Researcher: The target is a BON domain-containing protein from Micrococcales, with this sequence: MADIDRARTAKLRLRRELDGRPGVRGIGLARAEDGYHLRVSVATSADAAALPATVDGVAVHVRVVGAVRPLG

The starting minibinder is: MIDLKDFRKALEKADSIEDILKVMKNAMFKTDDGAVVRAKASLKNGIINISITIIDKDNKVVEERDGKFPAETSLEEIKSFILEPLEEFENQ

In silico complex, binder last:
């Protein structure tokens, strides 16, 4: 379970790790029922493949930006 | 100040990066639930910087995200990034 301070710290760490990496569009945090998680927006599904599943115990969720109808 | 529905319509109607920047210049609005949304975008050195912050009626963070996009990024991709966190507040 991650509070906002832990999530913000994890977001900064992830941002530094991903800095300059092609295909990474954005990094954020979002509140869920059991605390905060990180969200990473990437350009393509291939760009999602090497992202960590957690940072400092905070879950990382990945989404391809601008994916229209390819979802189904 | 505009509401969420006006913001979404203006953004969806944008035909260029310039239009998006105009909509996002100092966008701040409340949802029907009383959440406050702050949306900003700027273009610097060929990079579009986007910032979205959502804080609920109790002043608790709902979402914070920052995006960086090459200026040649499709409008659809940019619009999707901005609008995706707002979908939960529509049709309430």
């Amino acid at each position: 379970m991650a509070d906002i301070d832990r999530a913000r710290t994890a977001k900064l760490r992830l941002r530094r790790e991903l800095d300059g990496r092609p295909g990474v569009r954005g990094i954020g945090l979002a509140r869920a029922e059991d605390g905060y998680h990180l969200r990473v927006s990437v350009a393509t599904s291939a760009d999602a493949a090497a992202l960590p599943a957690t940072v400092d115990g905070v879950a990382v969720h990945v989404r391809v930006v601008g994916a229209v109808r390819p979802l189904g | 100040m505009i509401d969420l529905k006006d913001f979404r319509k203006a953004l969806e109607k944008a035909d260029s990066i310039e239009d998006i920047l105009k909509v996002m210049k100092n966008a701040m609005f409340k949802t029907d639930d009383g959440a406050v949304v702050r949306a900003k975008a700027s273009l610097k050195n060929g990079i579009i910087n986007i910032s979205i912050t959502i804080i609920d009626k109790d002043n608790k963070v709902v979402e914070e995200r920052d995006g960086k996009f090459p200026a040649e990024t499709s409008l659809e991709e940019i619009k999707s990034f901005i609008l995706e966190p707002l979908e939960e507040f529509e049709n309430q």

Modeller: All structures and outcomes here are model predictions, untested by experiment.

Researcher: What happens if the binder changes K to R at position 68, E to D at 76 and E to R at 87?

Modeller: Predicted binding is about the same, so the starting design remains our reference. Position 68 hydrogen-bonds to target R25 through its backbone, which either side chain allows. Position 76 has no lasting contact, and R87 only grazes target R69.

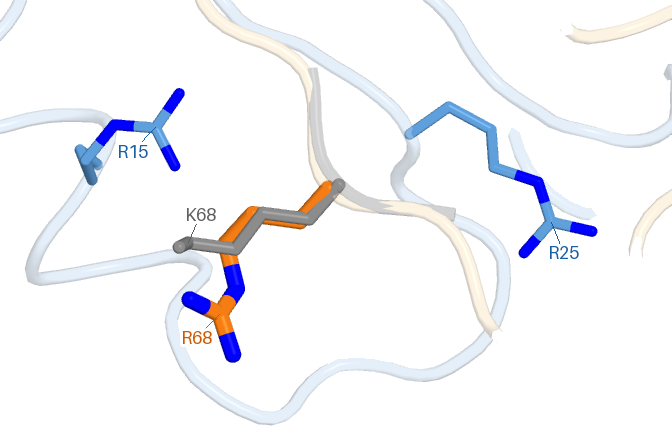
K to R at 68 near target R15 and R25, with the old side chain gray, the new orange and target residues blue. Throughout, dashed lines are the polar contacts of just the one model drawn; the text goes by what most predictions agree on, which may be fewer bonds.

Researcher: And R to D at 65, E to S at 72 and E to D at 76?

Modeller: This mutant is predicted to bind more weakly. Binder R65 sits near the like charge of target R39, so an acid looks attractive. But D65 instead contacts target K11 and L29 in a different pose, suggesting that it disturbs the strand's alignment. The other positions stay off the interface.

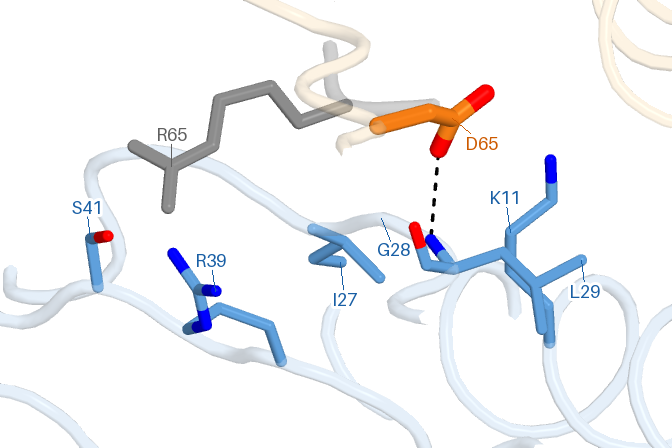
R to D at 65, with target K11, L29 and R39.

Researcher: What about R to D at 65 with K to R at 68?

Modeller: That is inferior by the score. The pose changes again: D65 meets target L29, and the backbone at 68 pairs with target R31 instead of R25. Both rearranged mutants share D65, making it the likely cause.

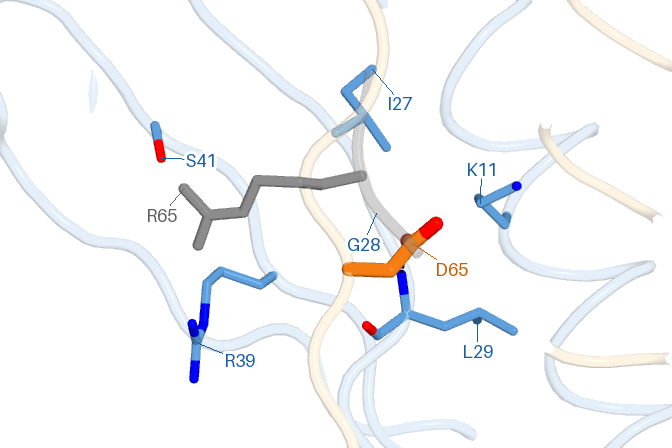
R to D at 65, with target I27, L29 and R39.

Researcher: Take E to R at 87 and E to D at 88.

Modeller: Expected binding hardly moves. Neither helix position holds a steady contact with the target, before or after.

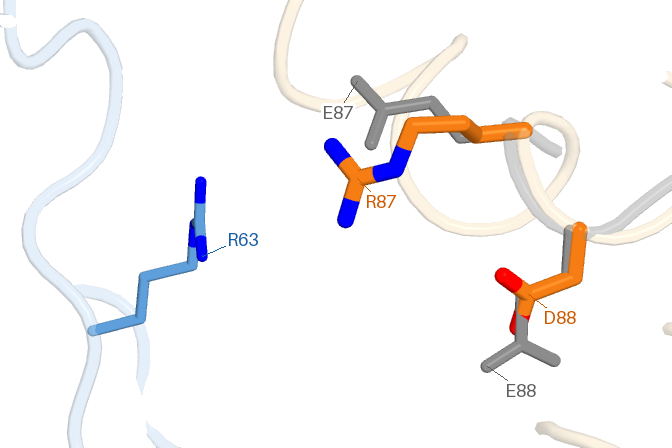
E to R at 87 and E to D at 88, with target R63.

Researcher: How about K to R at 68, E to D at 76 and E to Q at 77?

Modeller: These mutations are predicted to boost binding, and this becomes the reference. Q77 gives up a salt bridge to target R25 but still rests against target V65. Binder F69 now reaches V65, P70 meets R25, and E88 pairs with target R63, though E84 packs less against it. The other mutations appeared in a neutral mutant, so I suspect Q77, perhaps by freeing R25 to pack differently.

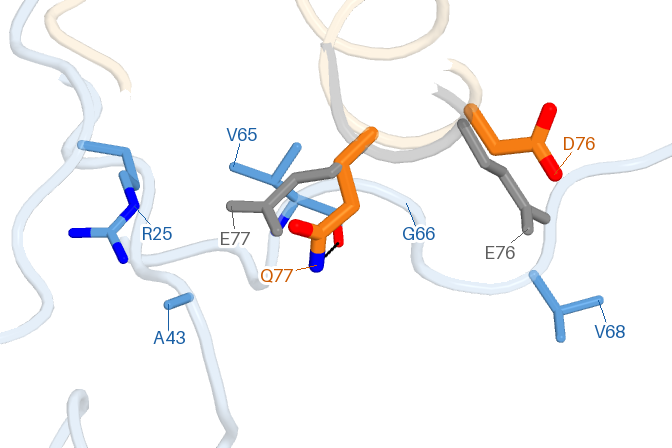
E to Q at 77 and E to D at 76, with target R25 and V65.

Researcher: What of V to A at 61 with E to Y at 64?

Modeller: I expect a far weaker binder. No reliable pose emerges. In the reference, V61 nestles against target I4 and Y36, while E64 forms salt bridges with target R8 and K11. Alanine offers less packing surface and tyrosine has no charge, so either could be responsible.

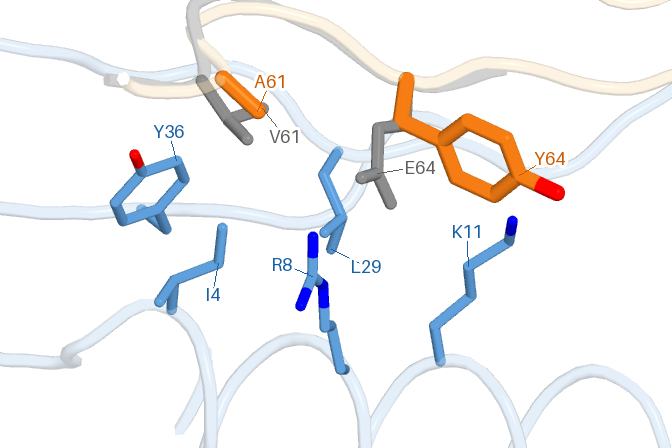
E to Y at 64 and V to A at 61, with target I4, R8, K11 and Y36.

Researcher: Suppose we change E to R at 63, E to D at 64 and D to G at 66.

Modeller: Predicted binding falls sharply. The binder can't be placed with confidence. Arginine would face target R39, formerly a salt-bridge partner; aspartate shortens the reach toward target R8 and K11; and glycine removes another acid near K11 while probably loosening the strand.

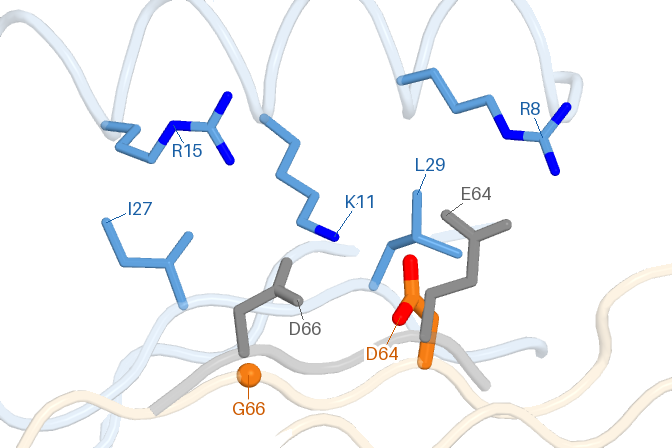
E to D at 64 and D to G at 66, overlaid on the reference pose with target R8, K11 and R15.

Researcher: And V to F at 62, F to Y at 69 and F to H at 81?

Modeller: Together they are predicted to diminish binding. Position 62 keeps its backbone bond to target R31. However, Y69 loses target V65, H81 no longer covers target G26 and S41, and E88 lets go of target R63. More polar rings may suit these packing sites poorly.

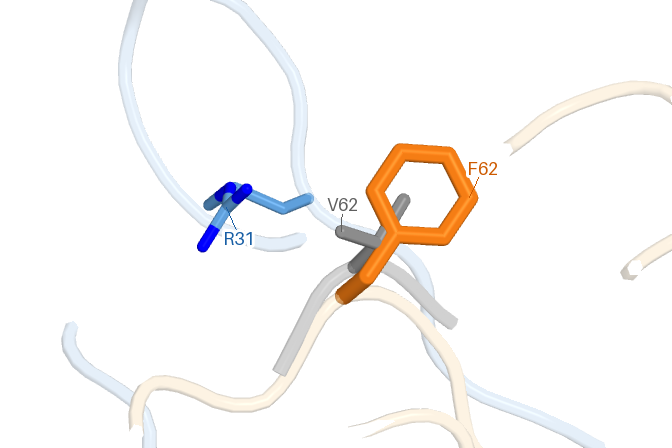
V to F at 62, with target R31.

Researcher: What do K to S at 60, D to E at 66 and F to N at 69 do?

Modeller: The mutant is expected to be a weaker binder. S60 gains a hydrogen bond to target R31, and E66 reaches target R15 as well as K11. Yet N69 only brushes target R25 and leaves V65, so lost aromatic packing plausibly outweighs the polar gains.

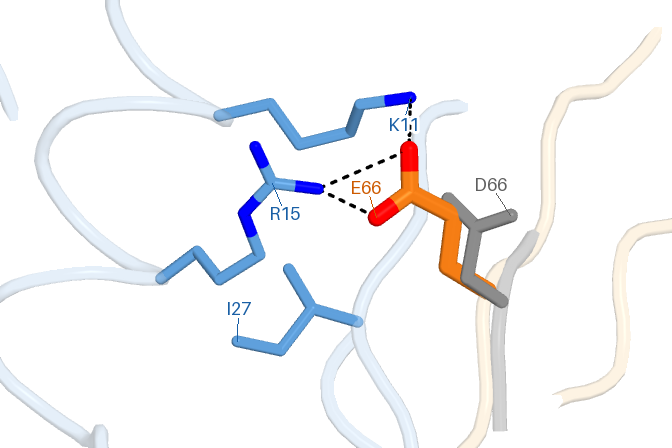
D to E at 66, with target K11, R15 and I27.

Researcher: How do F to I at 29 and E to S at 63 fare?

Modeller: This mutant is predicted to bind more tightly and takes over as the reference. Binder position 29 stays off the interface. S63 still lies against target A30 but drops the salt bridge to target R39, which now pairs with binder E88. A smaller residue may fit better here, but the contacts don't establish which mutation helps.

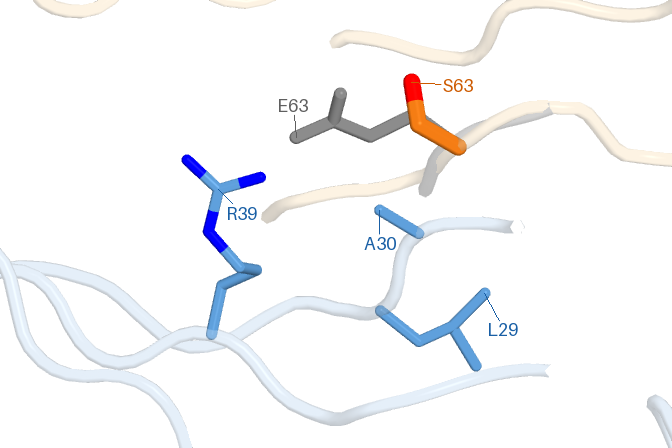
E to S at 63, with target L29, A30 and R39.

Researcher: Consider K to R at 60, D to N at 66 and F to W at 69.

Modeller: By the score, that is inferior. Position 60 still just skims target R31. N66 trades the reference's salt bridge with target R15 for a hydrogen bond to K11. W69 retains target R25 and V65, but binder P70 and Q77 lose them, perhaps crowded out by the larger ring.

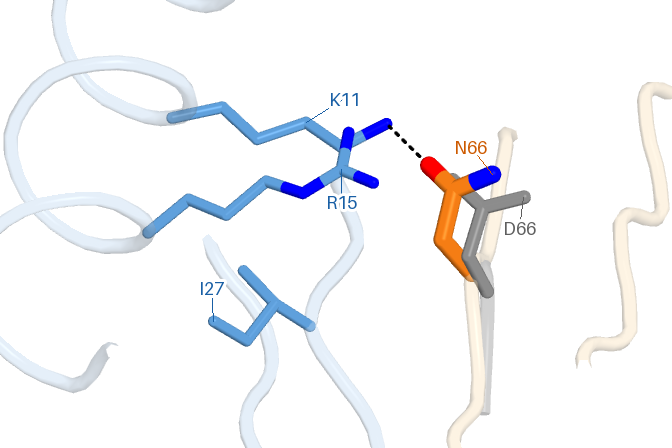
D to N at 66, with target K11, R15 and I27.

Researcher: What about V to T at 61 and E to A at 84?

Modeller: The pair is predicted to diminish binding. T61 keeps target I4 and the backbone bond to Y36, but loses its packing against that ring. A84 cannot form the salt bridge to target R63. Either loss could matter.

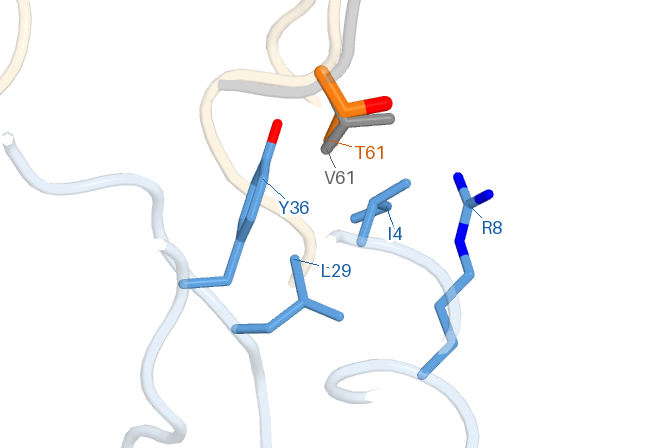
V to T at 61, with target I4, R8 and Y36.

Researcher: And E to A at 64 with E to K at 84?

Modeller: Binding is predicted to be much weaker. There is no trustworthy pose. Alanine removes the acid serving target R8 and K11, and lysine would put a positive charge beside target R63.

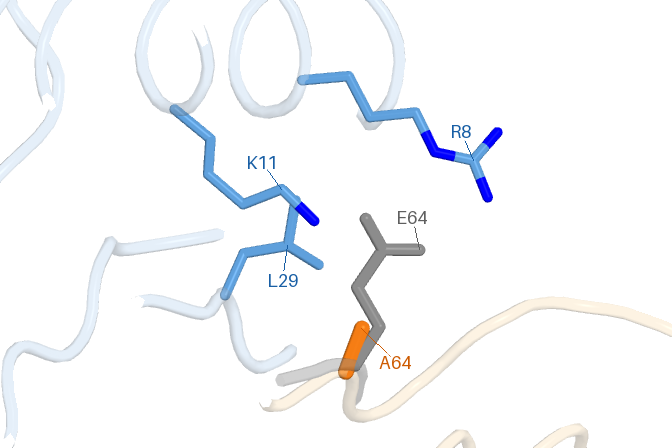
E to A at 64, overlaid on the reference pose with target R8, K11 and L29.

Researcher: What happens with D to W at 56 and D to Y at 66?

Modeller: That is far inferior by the score. The complex has no dependable arrangement. These aspartates pair with target R31 and R15 respectively, and bulky neutral rings cannot supply their charge.

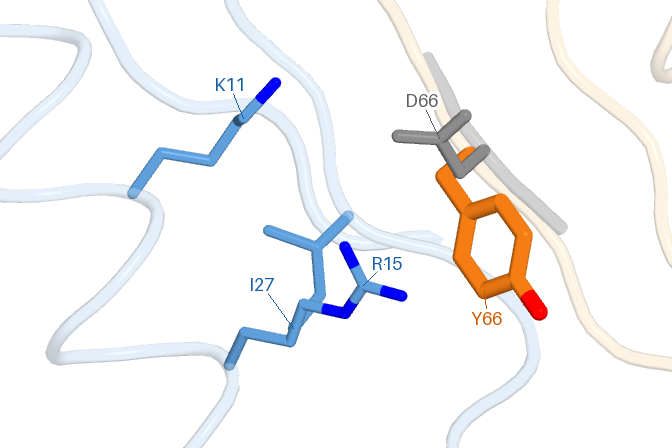
D to Y at 66, with target K11, R15 and I27.

Researcher: Take E to L at 12, V to T at 61 and E to R at 87.

Modeller: Predicted binding is essentially unchanged, and the reference stays. Positions 12 and 87 have no stable contacts. T61 again loses packing against target Y36, but here hydrogen-bonds to target R8. Threonine seems tolerable, which points toward A84 in the earlier pair.

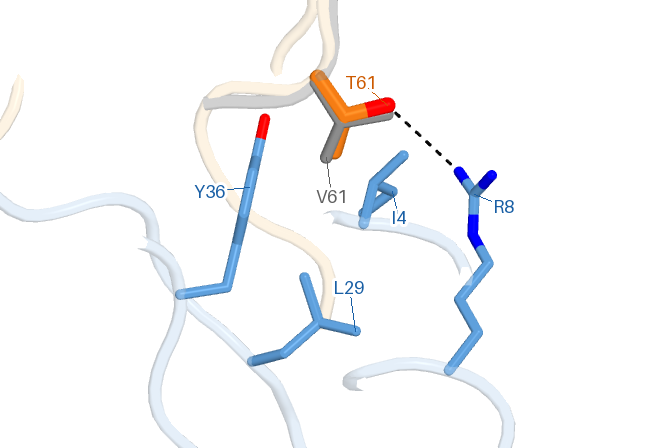
V to T at 61, with target I4, R8 and Y36.

Researcher: How about F to D at 69 and E to Q at 84?

Modeller: It is expected to bind more weakly. D69 gains a salt bridge to target R25 but loses the ring's packing, and Q84 no longer pairs with target R63. The pose shifts, pulling binder R68 and P70 off R25. That arginine appears to favor a packing partner over an acid.

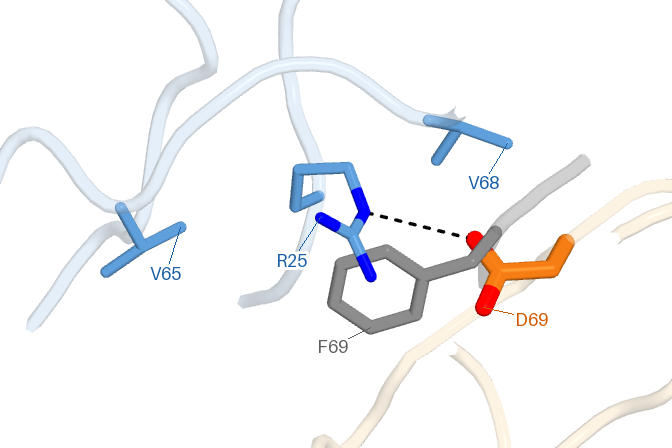
F to D at 69, with target R25, V65 and V68.

Researcher: And D to E at 32, E to A at 84 and E to D at 88?

Modeller: These are predicted to diminish binding greatly. Position 32 makes no steady contact and D88 still pairs with target R39 and R63, but A84 loses its salt bridge. Binder F69 and Q77 also leave target V65, and P70 leaves target R25, suggesting that the loosening spreads.

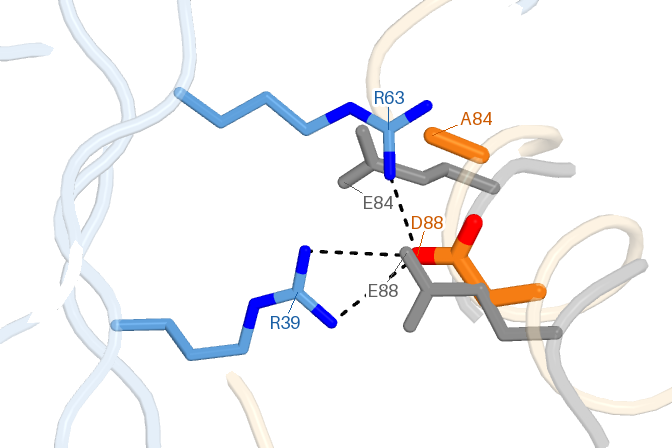
E to D at 88 and E to A at 84, with target R39 and R63.

Researcher: What of E to V at 64, Q to L at 77 and E to Y at 88?

Modeller: A much weaker binder is expected. Its placement is uncertain. Leucine might suit target V65, but the other mutations strip away the acids facing target R8, K11, R39 and R63.

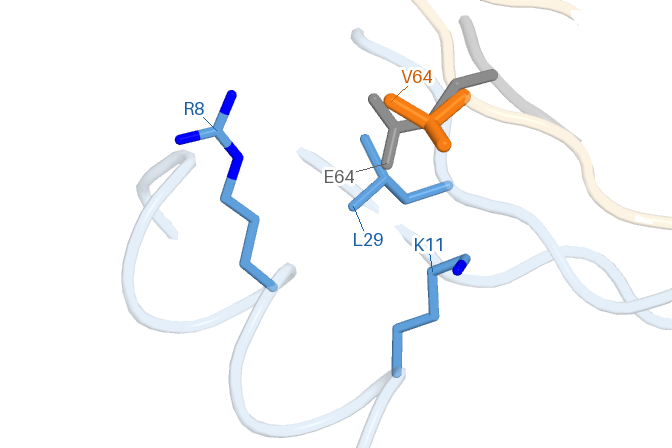
E to V at 64, with target R8, K11 and L29.

Researcher: Which design comes out best?

Modeller: The reference carrying I29, S63, R68, D76 and Q77. It is predicted to bind far more tightly than the start, with a confident interface.

Its sequence is: MIDLKDFRKALEKADSIEDILKVMKNAMIKTDDGAVVRAKASLKNGIINISITIIDKDNKVVSERDGRFPAETSLDQIKSFILEPLEEFENQ

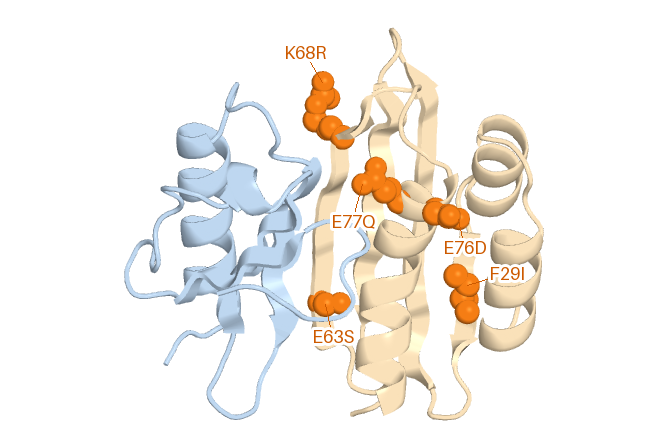
The final complex, with the target pale blue, the binder pale orange and the mutated side chains as orange spheres.

Researcher: So what does this target want from a binder?

Modeller: The predictions favor a strand whose backbone at 62, 64, 66 and 68 pairs with target R31, L29, I27 and R25. They favor acids facing the target's positive residues: D56 for R31, E64 for R8 and K11, D66 for R15, and E84 and E88 around R63. Every mutant replacing E64 loses its pose, though each carries other mutations too.

Packing is best served by valine or possibly threonine at 61, phenylalanine at 69 and 81, and proline at 70. Charge pairing isn't favored everywhere, since the best design has neutral S63 and Q77. The predictions argue against aspartate at 65, polar or bulkier replacements at 69, and removing the acids at 64, 66 or 84.